Student: A lysine stands out among the many nonpolar residues of this site on FabG, the bacterial 3-oxoacyl-[acyl-carrier-protein] reductase.

The target sequence is: MNNAAMATGVGGKTMMEYDIELWDKVMQVNVRGTWLVSQAAVPLLAQTPHAKIVNVASDTALWGAPKLMAYVASKGAIISMTRSMARELGPQGICVNAIAPGLTRVEATEYVPAERHQLYEQGRALAGAQHPDDVTGSVLYLLSPLADFVTGQLIPVNGGFVFN

The starting minibinder is: RLPVLKRIAEVQIEIVEENMTGPHFDSPPAKRITKSILDGLDSVVSDAENGEENDEDFEFIVRKLVDIQLQIDALLEKVLDQ

Co-folded model of the target and the binder:
Amino acid sequence: MNNAAMATGVGGKTMMEYDIELWDKVMQVNVRGTWLVSQAAVPLLAQTPHAKIVNVASDTALWGAPKLMAYVASKGAIISMTRSMARELGPQGICVNAIAPGLTRVEATEYVPAERHQLYEQGRALAGAQHPDDVTGSVLYLLSPLADFVTGQLIPVNGGFVFN
Amino acid sequence: RLPVLKRIAEVQIEIVEENMTGPHFDSPPAKRITKSILDGLDSVVSDAENGEENDEDFEFIVRKLVDIQLQIDALLEKVLDQ
């Protein structure tokens, strides 16, 4: 499979075409949003032993989805922030990890062309479409005592589409 | 646990209202998805206020938050695709 097949994964703006306002909105939602949510949560989490934060990145930041650079950059920032947060919050007993979901069937992805869904489904090691419940288990694991010694890590949850 | 989930949802409501509205998000499908996202977050706030501190209520609310986050991500991808 080549980058042309990924680029024909439909539409999107090349790096030469971005509206700076849209770029900023993506960064504010994903990057600043992750920071603000964490900042609000930490005082509450610090009151309990073995507290957990799970950030949501994307596997597009691992394989470098073309025509999604603003999104890819924002999710890459979340991966880096996860590592920095893990070092800062570890002394307080807070673990910080991230998941990187693949293309998941939700209402907003129903507008994605069948060809892009098929590209992901054919590229995965596991057969079939990905659903929200396929992601939730990894989140619950990372929020549980079973992950008490796991921090700073990224878990791709994409049926083996890309590896970390 | 539940107060943390409530606070997360409250902050996310503010982020979505401030950043996922306006010209790039004005198409009828995008408006509907944004409304669905905000309705879901309001539901998380309510569930966290009214729930009990047990694993079933916690996991239920976490499942909702995961679904909402995946919708936010997909909407951003959709808008970038336009």
């Amino acid at each position: 499979m080549n980058n042309a097949a990924m680029a024909t994964g439909v539409g999107g703006k090349t790096m030469m075409e971005y509206d700076i306002e849209l770029w900023d909105k993506v960064m504010q939602v994903n990057v600043r949003g992750t920071w603000l949510v964490s900042q609000a949560a930490v005082p509450l989490l610090a009151q309990t032993p073995h507290a957990k934060i799970v950030n949501v990145a994307s596997d597009t930041a691992l394989w470098g989805a073309p025509k999604l650079m603003a999104y890819v950059a924002s999710k890459g920032a979340i991966i880096s922030m996860t590592r920095s947060m893990a070092r800062e919050l570890g002394p307080q007993g807070i673990c910080v990890n991230a998941i990187a979901p693949g293309l998941t069937r939700v209402e907003a992805t129903e507008y994605v062309p069948a060809e892009r869904h098929q590209l992901y489904e054919q590229g995965r090691a596991l057969a079939g479409a990905q659903h929200p419940d396929d992601v939730t288990g990894s989140v619950l694991y990372l929020l549980s005592p079973l992950a008490d010694f796991v921090t700073g890590q990224l878990i791709p949850v994409n049926g083996g589409f890309v590896f970390n | 646990r539940l107060p943390v989930l409530k606070r997360i949802a409250e902050v996310q409501i503010e982020i979505v209202e401030e950043n996922m509205t306006g010209p790039h998000f004005d198409s009828p499908p995008a408006k509907r998805i944004t409304k669905s996202i905000l309705d879901g977050l309001d539901s998380v706030v309510s569930d966290a206020e009214n729930g009990e501190e047990n694993d079933e209520d916690f996991e239920f609310i976490v499942r909702k938050l995961v679904d909402i986050q995946l919708q936010i991500d997909a909407l951003l991808e959709k808008v970038l695709d336009q």

What meets that lysine?

Tutor: Target Lys75 forms a salt bridge with Asp73, on the third of the binder's three helices. All structures and binding effects here come from a structure prediction model, not from laboratory measurement.

Student: Binder Pro3 grazes target Leu44, Val11 touches Leu36 and Val37, and Asn19 touches Gln28 and Val29. What about Pro3→Leu, Val11→Phe and Asn19→Leu, all in helix 1?

Tutor: This mutant comes out behind in the prediction. Leu3 settles against Leu44 and the other replacements keep their partners, but binder Arg7 loses target Ala40 and Leu44. Added bulk may shift the helix.

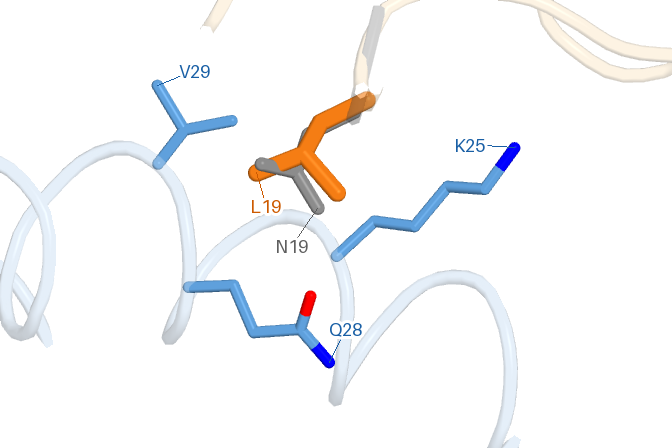
Asn19→Leu near target Gln28 and Val29, with the old side chain gray, the new orange and target residues blue. In every panel, a dashed line is a polar contact in that particular model; some don't hold up in repeat predictions, and the text doesn't count them.

Student: And Arg7→Lys with Asp73→Glu? Besides its salt bridge, Asp73 touches target Tyr71.

Tutor: Predicted affinity decreases. Both keep their partners, and Glu73 adds a hydrogen bond to Tyr71, but binder Met20, Leu76 and Glu77 lose contacts. The longer acid may displace its surroundings.

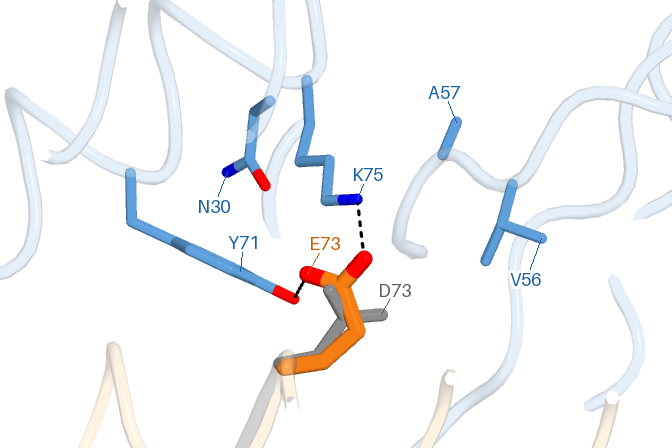
Asp73→Glu beside target Tyr71 and Lys75.

Student: The binder's loop residue His24 hydrogen-bonds to target Asp19, while Leu80 in helix 3 nestles among Tyr18, Leu22, Val26, Leu68 and Tyr71. What do His24→Pro and Leu80→Asn do?

Tutor: They are predicted to weaken binding. Pro24 loses the Asp19 bond. Asn80 hydrogen-bonds to target Tyr18 and the Lys67 backbone but leaves Leu22, Val26 and Tyr71, probably a poor trade in a greasy pocket.

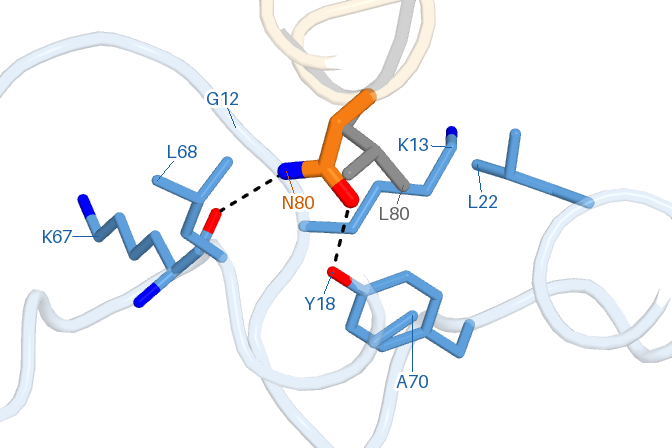
Leu80→Asn among target Tyr18, Leu22, Lys67 and Leu68.

Student: Binder Leu70 touches target Pro101, Thr104 and Pro132, and Gln71 bonds to the backbone of Glu107 and Ala108. How about Leu70→Val, Gln71→Arg and Val11→Ile?

Tutor: That mutant is inferior by the score. Val70 misses both prolines, Arg71 lacks the backbone bonds, and Ile11 loses target Leu36. Any of these could matter.

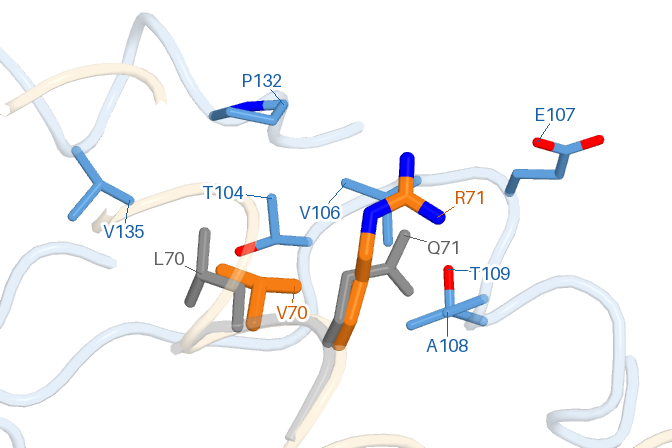
Leu70→Val and Gln71→Arg near target Thr104, Val106, Glu107 and Ala108.

Student: Binder Pro29, in helix 2, rests on target Tyr111, and Asp81, ending helix 3, pairs with Arg116. What follows from Pro29→Leu and Asp81→Gln?

Tutor: Predicted affinity barely moves. Leu29 keeps Tyr111, while Gln81 loses the salt bridge and reaches target Leu68, suggesting that bridge is dispensable.

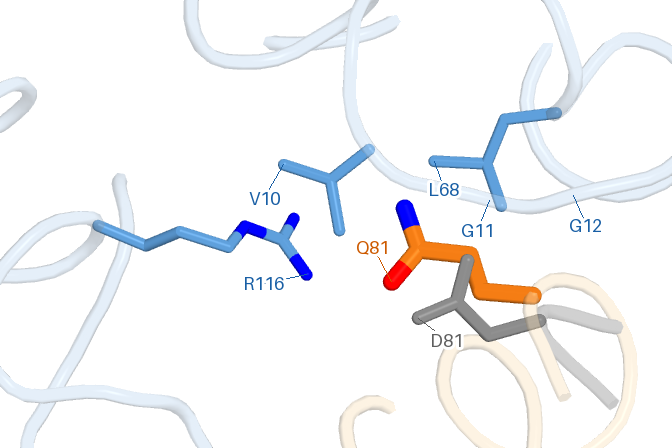
Asp81→Gln near target Gly12, Leu68 and Arg116.

Student: What about Pro3→Ser, beside target Leu44, with Asp73→Asn at the lysine?

Tutor: The prediction is about level. Ser3 stays peripheral, and Asn73 hydrogen-bonds to Lys75, so a short neutral polar group apparently suffices.

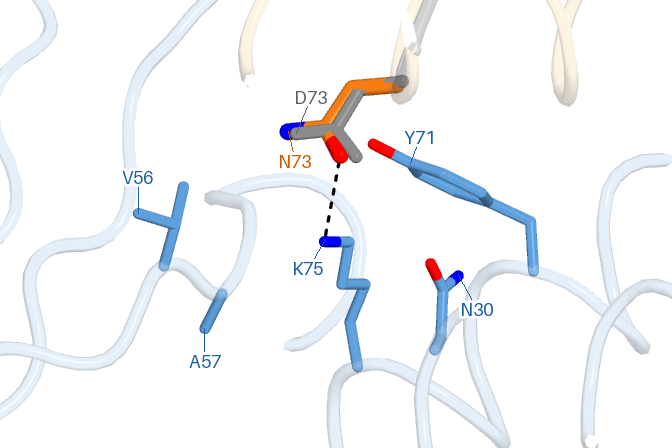
Asp73→Asn beside target Tyr71 and Lys75.

Student: Binder Ile8 in helix 1 touches target Val37, and Val62 in helix 3 touches Leu140 and Leu143. How do Ile8→Tyr, Val62→Gly and Leu70→His fare?

Tutor: They come out far behind in the prediction. Tyr8 keeps Val37, but Gly62 has no lasting contact, His70 leaves the prolines, and helix 2 loses target Tyr111. Lost packing plausibly contributes, and glycine may loosen helix 3.

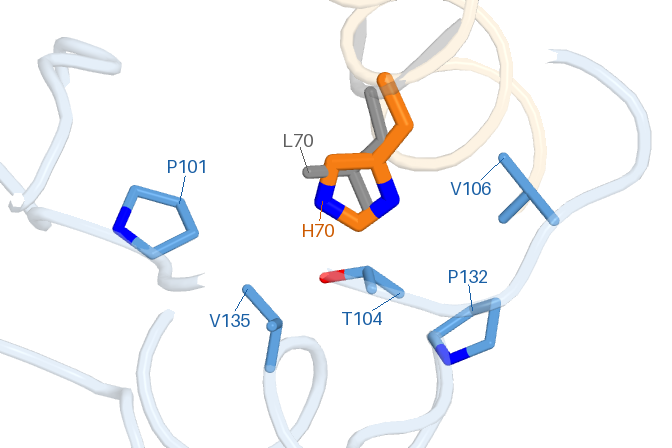
Leu70→His among target Pro101, Thr104, Val106 and Pro132.

Student: In helix 3, Asp67 skims target Val106 and Pro132, and Lys78 lies against Tyr111. What about Asp67→Lys and Lys78→Met?

Tutor: Predicted affinity increases, and this mutant replaces the start as the incumbent. Lys67 rests on Pro132, and Met78 keeps Tyr111. Either closer packing at 67 or an uncharged neighbour for the ring may help.

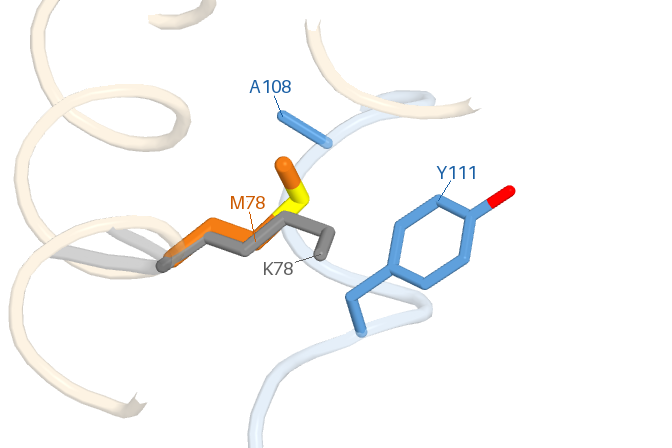
Lys78→Met beside target Ala108 and Tyr111.

Student: Binder Gln71 now bonds to the backbone of target Ala108, and Asp81 to Gly12 and Arg116. And Gln71→Glu with Asp81→Met?

Tutor: The pair comes out ahead in the prediction and is kept. Met81 spreads over target Gly12, Leu68, Val112, Pro113 and Arg116. Glu71 bonds to the backbone of both Glu107 and Ala108. These gains seemingly outweigh the lost bridge and Glu107's nearby negative charge.

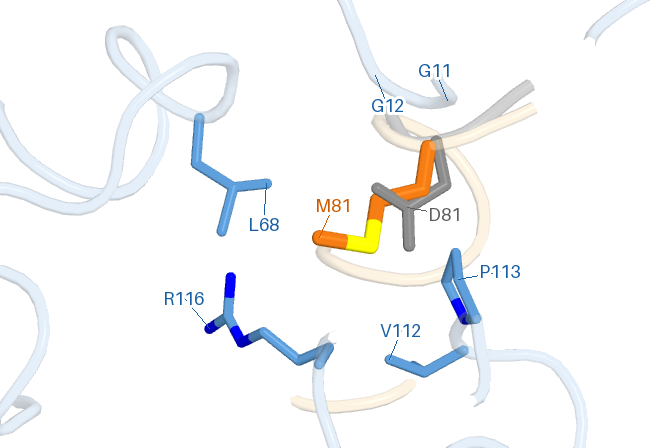
Asp81→Met among target Leu68, Val112, Pro113 and Arg116.

Student: The incumbent's Glu77 touches target Tyr71 and pairs with Arg116. What of Glu77→Ile, with Ile8→Val at target Val37 and Met78→Ala at Tyr111?

Tutor: This mutant is superior by the score, so all three carry forward. Ile77 contacts target Leu68, Tyr71 and Val112, while the smaller Val8 and Ala78 keep their partners. Covering that hydrophobic patch is a likely reason, though no replacement is isolated.

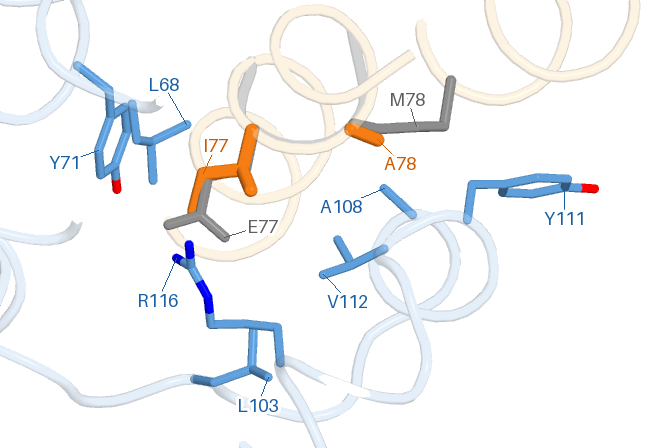
Glu77→Ile and Met78→Ala near target Leu68, Tyr71, Tyr111 and Val112.

Student: Phe58 in helix 3 leans on target Leu143. What happens with Phe58→Ile, plus Pro29→Val at target Tyr111?

Tutor: Binding is predicted to weaken. Val29 keeps Tyr111, but Ile58 loses steady contact, perhaps lacking the ring's reach. Binder Leu80 also loses target Tyr18.

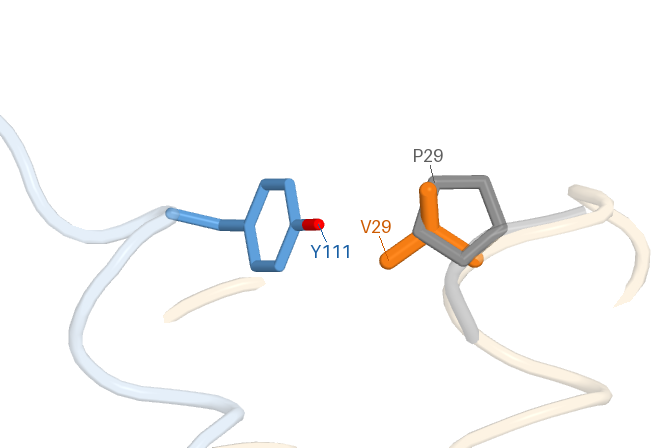
Pro29→Val beside target Tyr111.

Student: Binder Asn19 now touches target Lys25, Gln28 and Val29, and Asp73 still pairs with Lys75. What about Asn19→Glu and Asp73→Leu?

Tutor: Predicted affinity decreases sharply. Glu19 gains salt bridges to target Lys25 and Arg32, but Leu73 presses on Lys75 without answering its charge, and binder Gln69 loses target Val56. Covering the lysine without a polar partner is probably costly.

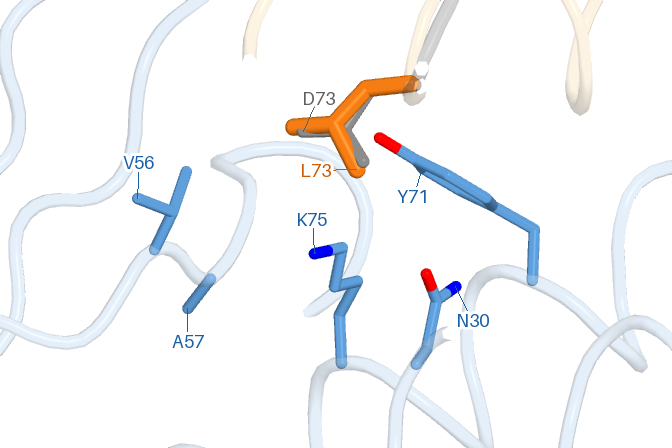
Asp73→Leu near target Val56, Tyr71 and Lys75.

Student: Gln12 in helix 1 touches target Val37, and the binder's terminal Gln82 brushes Lys13 and Tyr111. And Gln12→Asn with Gln82→Thr?

Tutor: They roughly tie with the incumbent in the prediction and are not kept. Both new residues only graze the target, suggesting these positions contribute little.

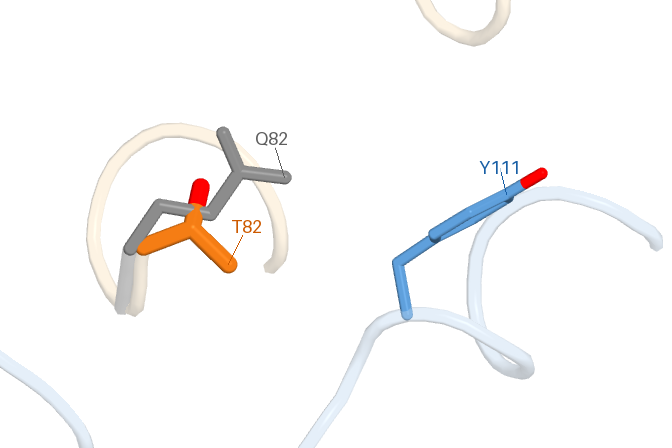
Gln82→Thr near target Tyr111.

Student: Binder His24 bonds to target Asp19, while Arg32 in helix 2 pairs with target Glu107 and bonds to Tyr111. How do His24→Phe and Arg32→Lys compare?

Tutor: Predicted affinity is about unchanged, so the incumbent stays. Both hydrogen bonds go, but Lys32 keeps the salt bridge. Phe24 lies across target Asp19, Glu21, Leu22 and Lys25, which may compensate.

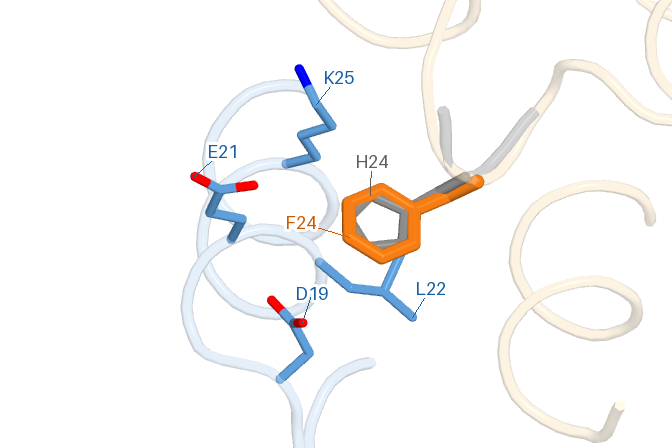
His24→Phe against target Asp19, Glu21, Leu22 and Lys25.

Student: Suppose Arg32→Lys comes with Leu76→Val, where the leucine touches target Val29 and Tyr71?

Tutor: The score is much the same, and neither is adopted. Lys32 again pairs with Glu107, while Val76 keeps Tyr71 and trades Val29 for Val26, apparently a fair exchange.

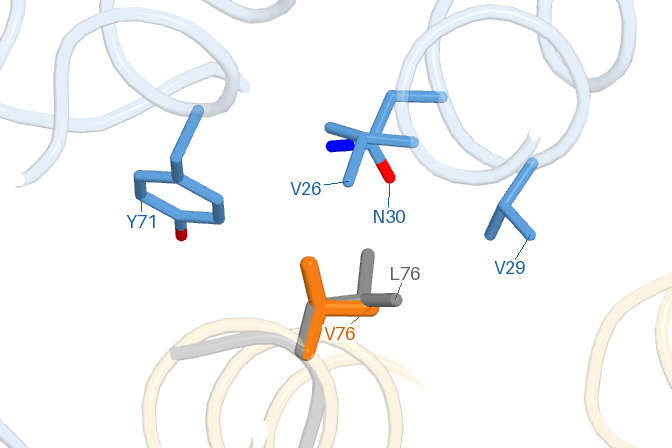
Leu76→Val among target Val26, Val29 and Tyr71.

Student: Which design is best overall?

Tutor: The incumbent, carrying Ile8→Val, Asp67→Lys, Gln71→Glu, Glu77→Ile, Lys78→Ala and Asp81→Met. It comes out far ahead of the start in the prediction, with a confidently modelled interface.

Its sequence is: RLPVLKRVAEVQIEIVEENMTGPHFDSPPAKRITKSILDGLDSVVSDAENGEENDEDFEFIVRKLVKIQLEIDALLIAVLMQ

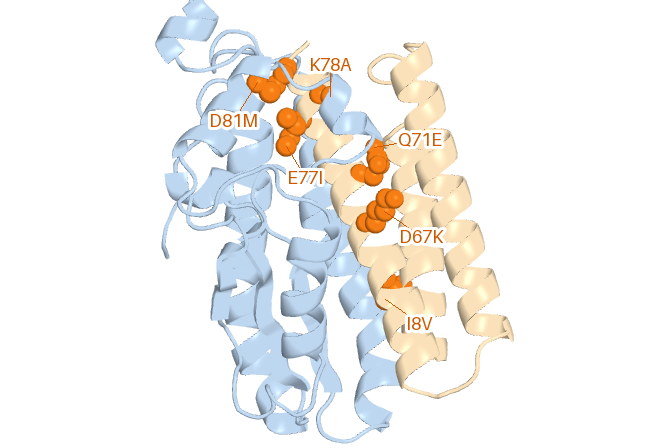
The final complex, with the target pale blue, the binder pale orange and side chains that differ from the start as orange spheres.

Student: So what does this target want from a binder?

Tutor: The predictions favor a largely hydrophobic helix 3, although grouped replacements leave individual credit uncertain. Binder Phe58 and Val62 cover target Leu143, Leu70 reaches the prolines, and Ile77, Leu80 and Met81 gather around target Leu68. Smaller nonpolar residues suffice at binder positions 8 and 78.

They also favor well-placed polar groups: Asp or Asn at 73 for target Lys75, a side chain at 71 that bonds to the target backbone, and a positive charge at 32 facing Glu107. They argue against lengthening 73 or making it nonpolar, putting polar residues at 70 or 80, and trimming 58, 62 or 70.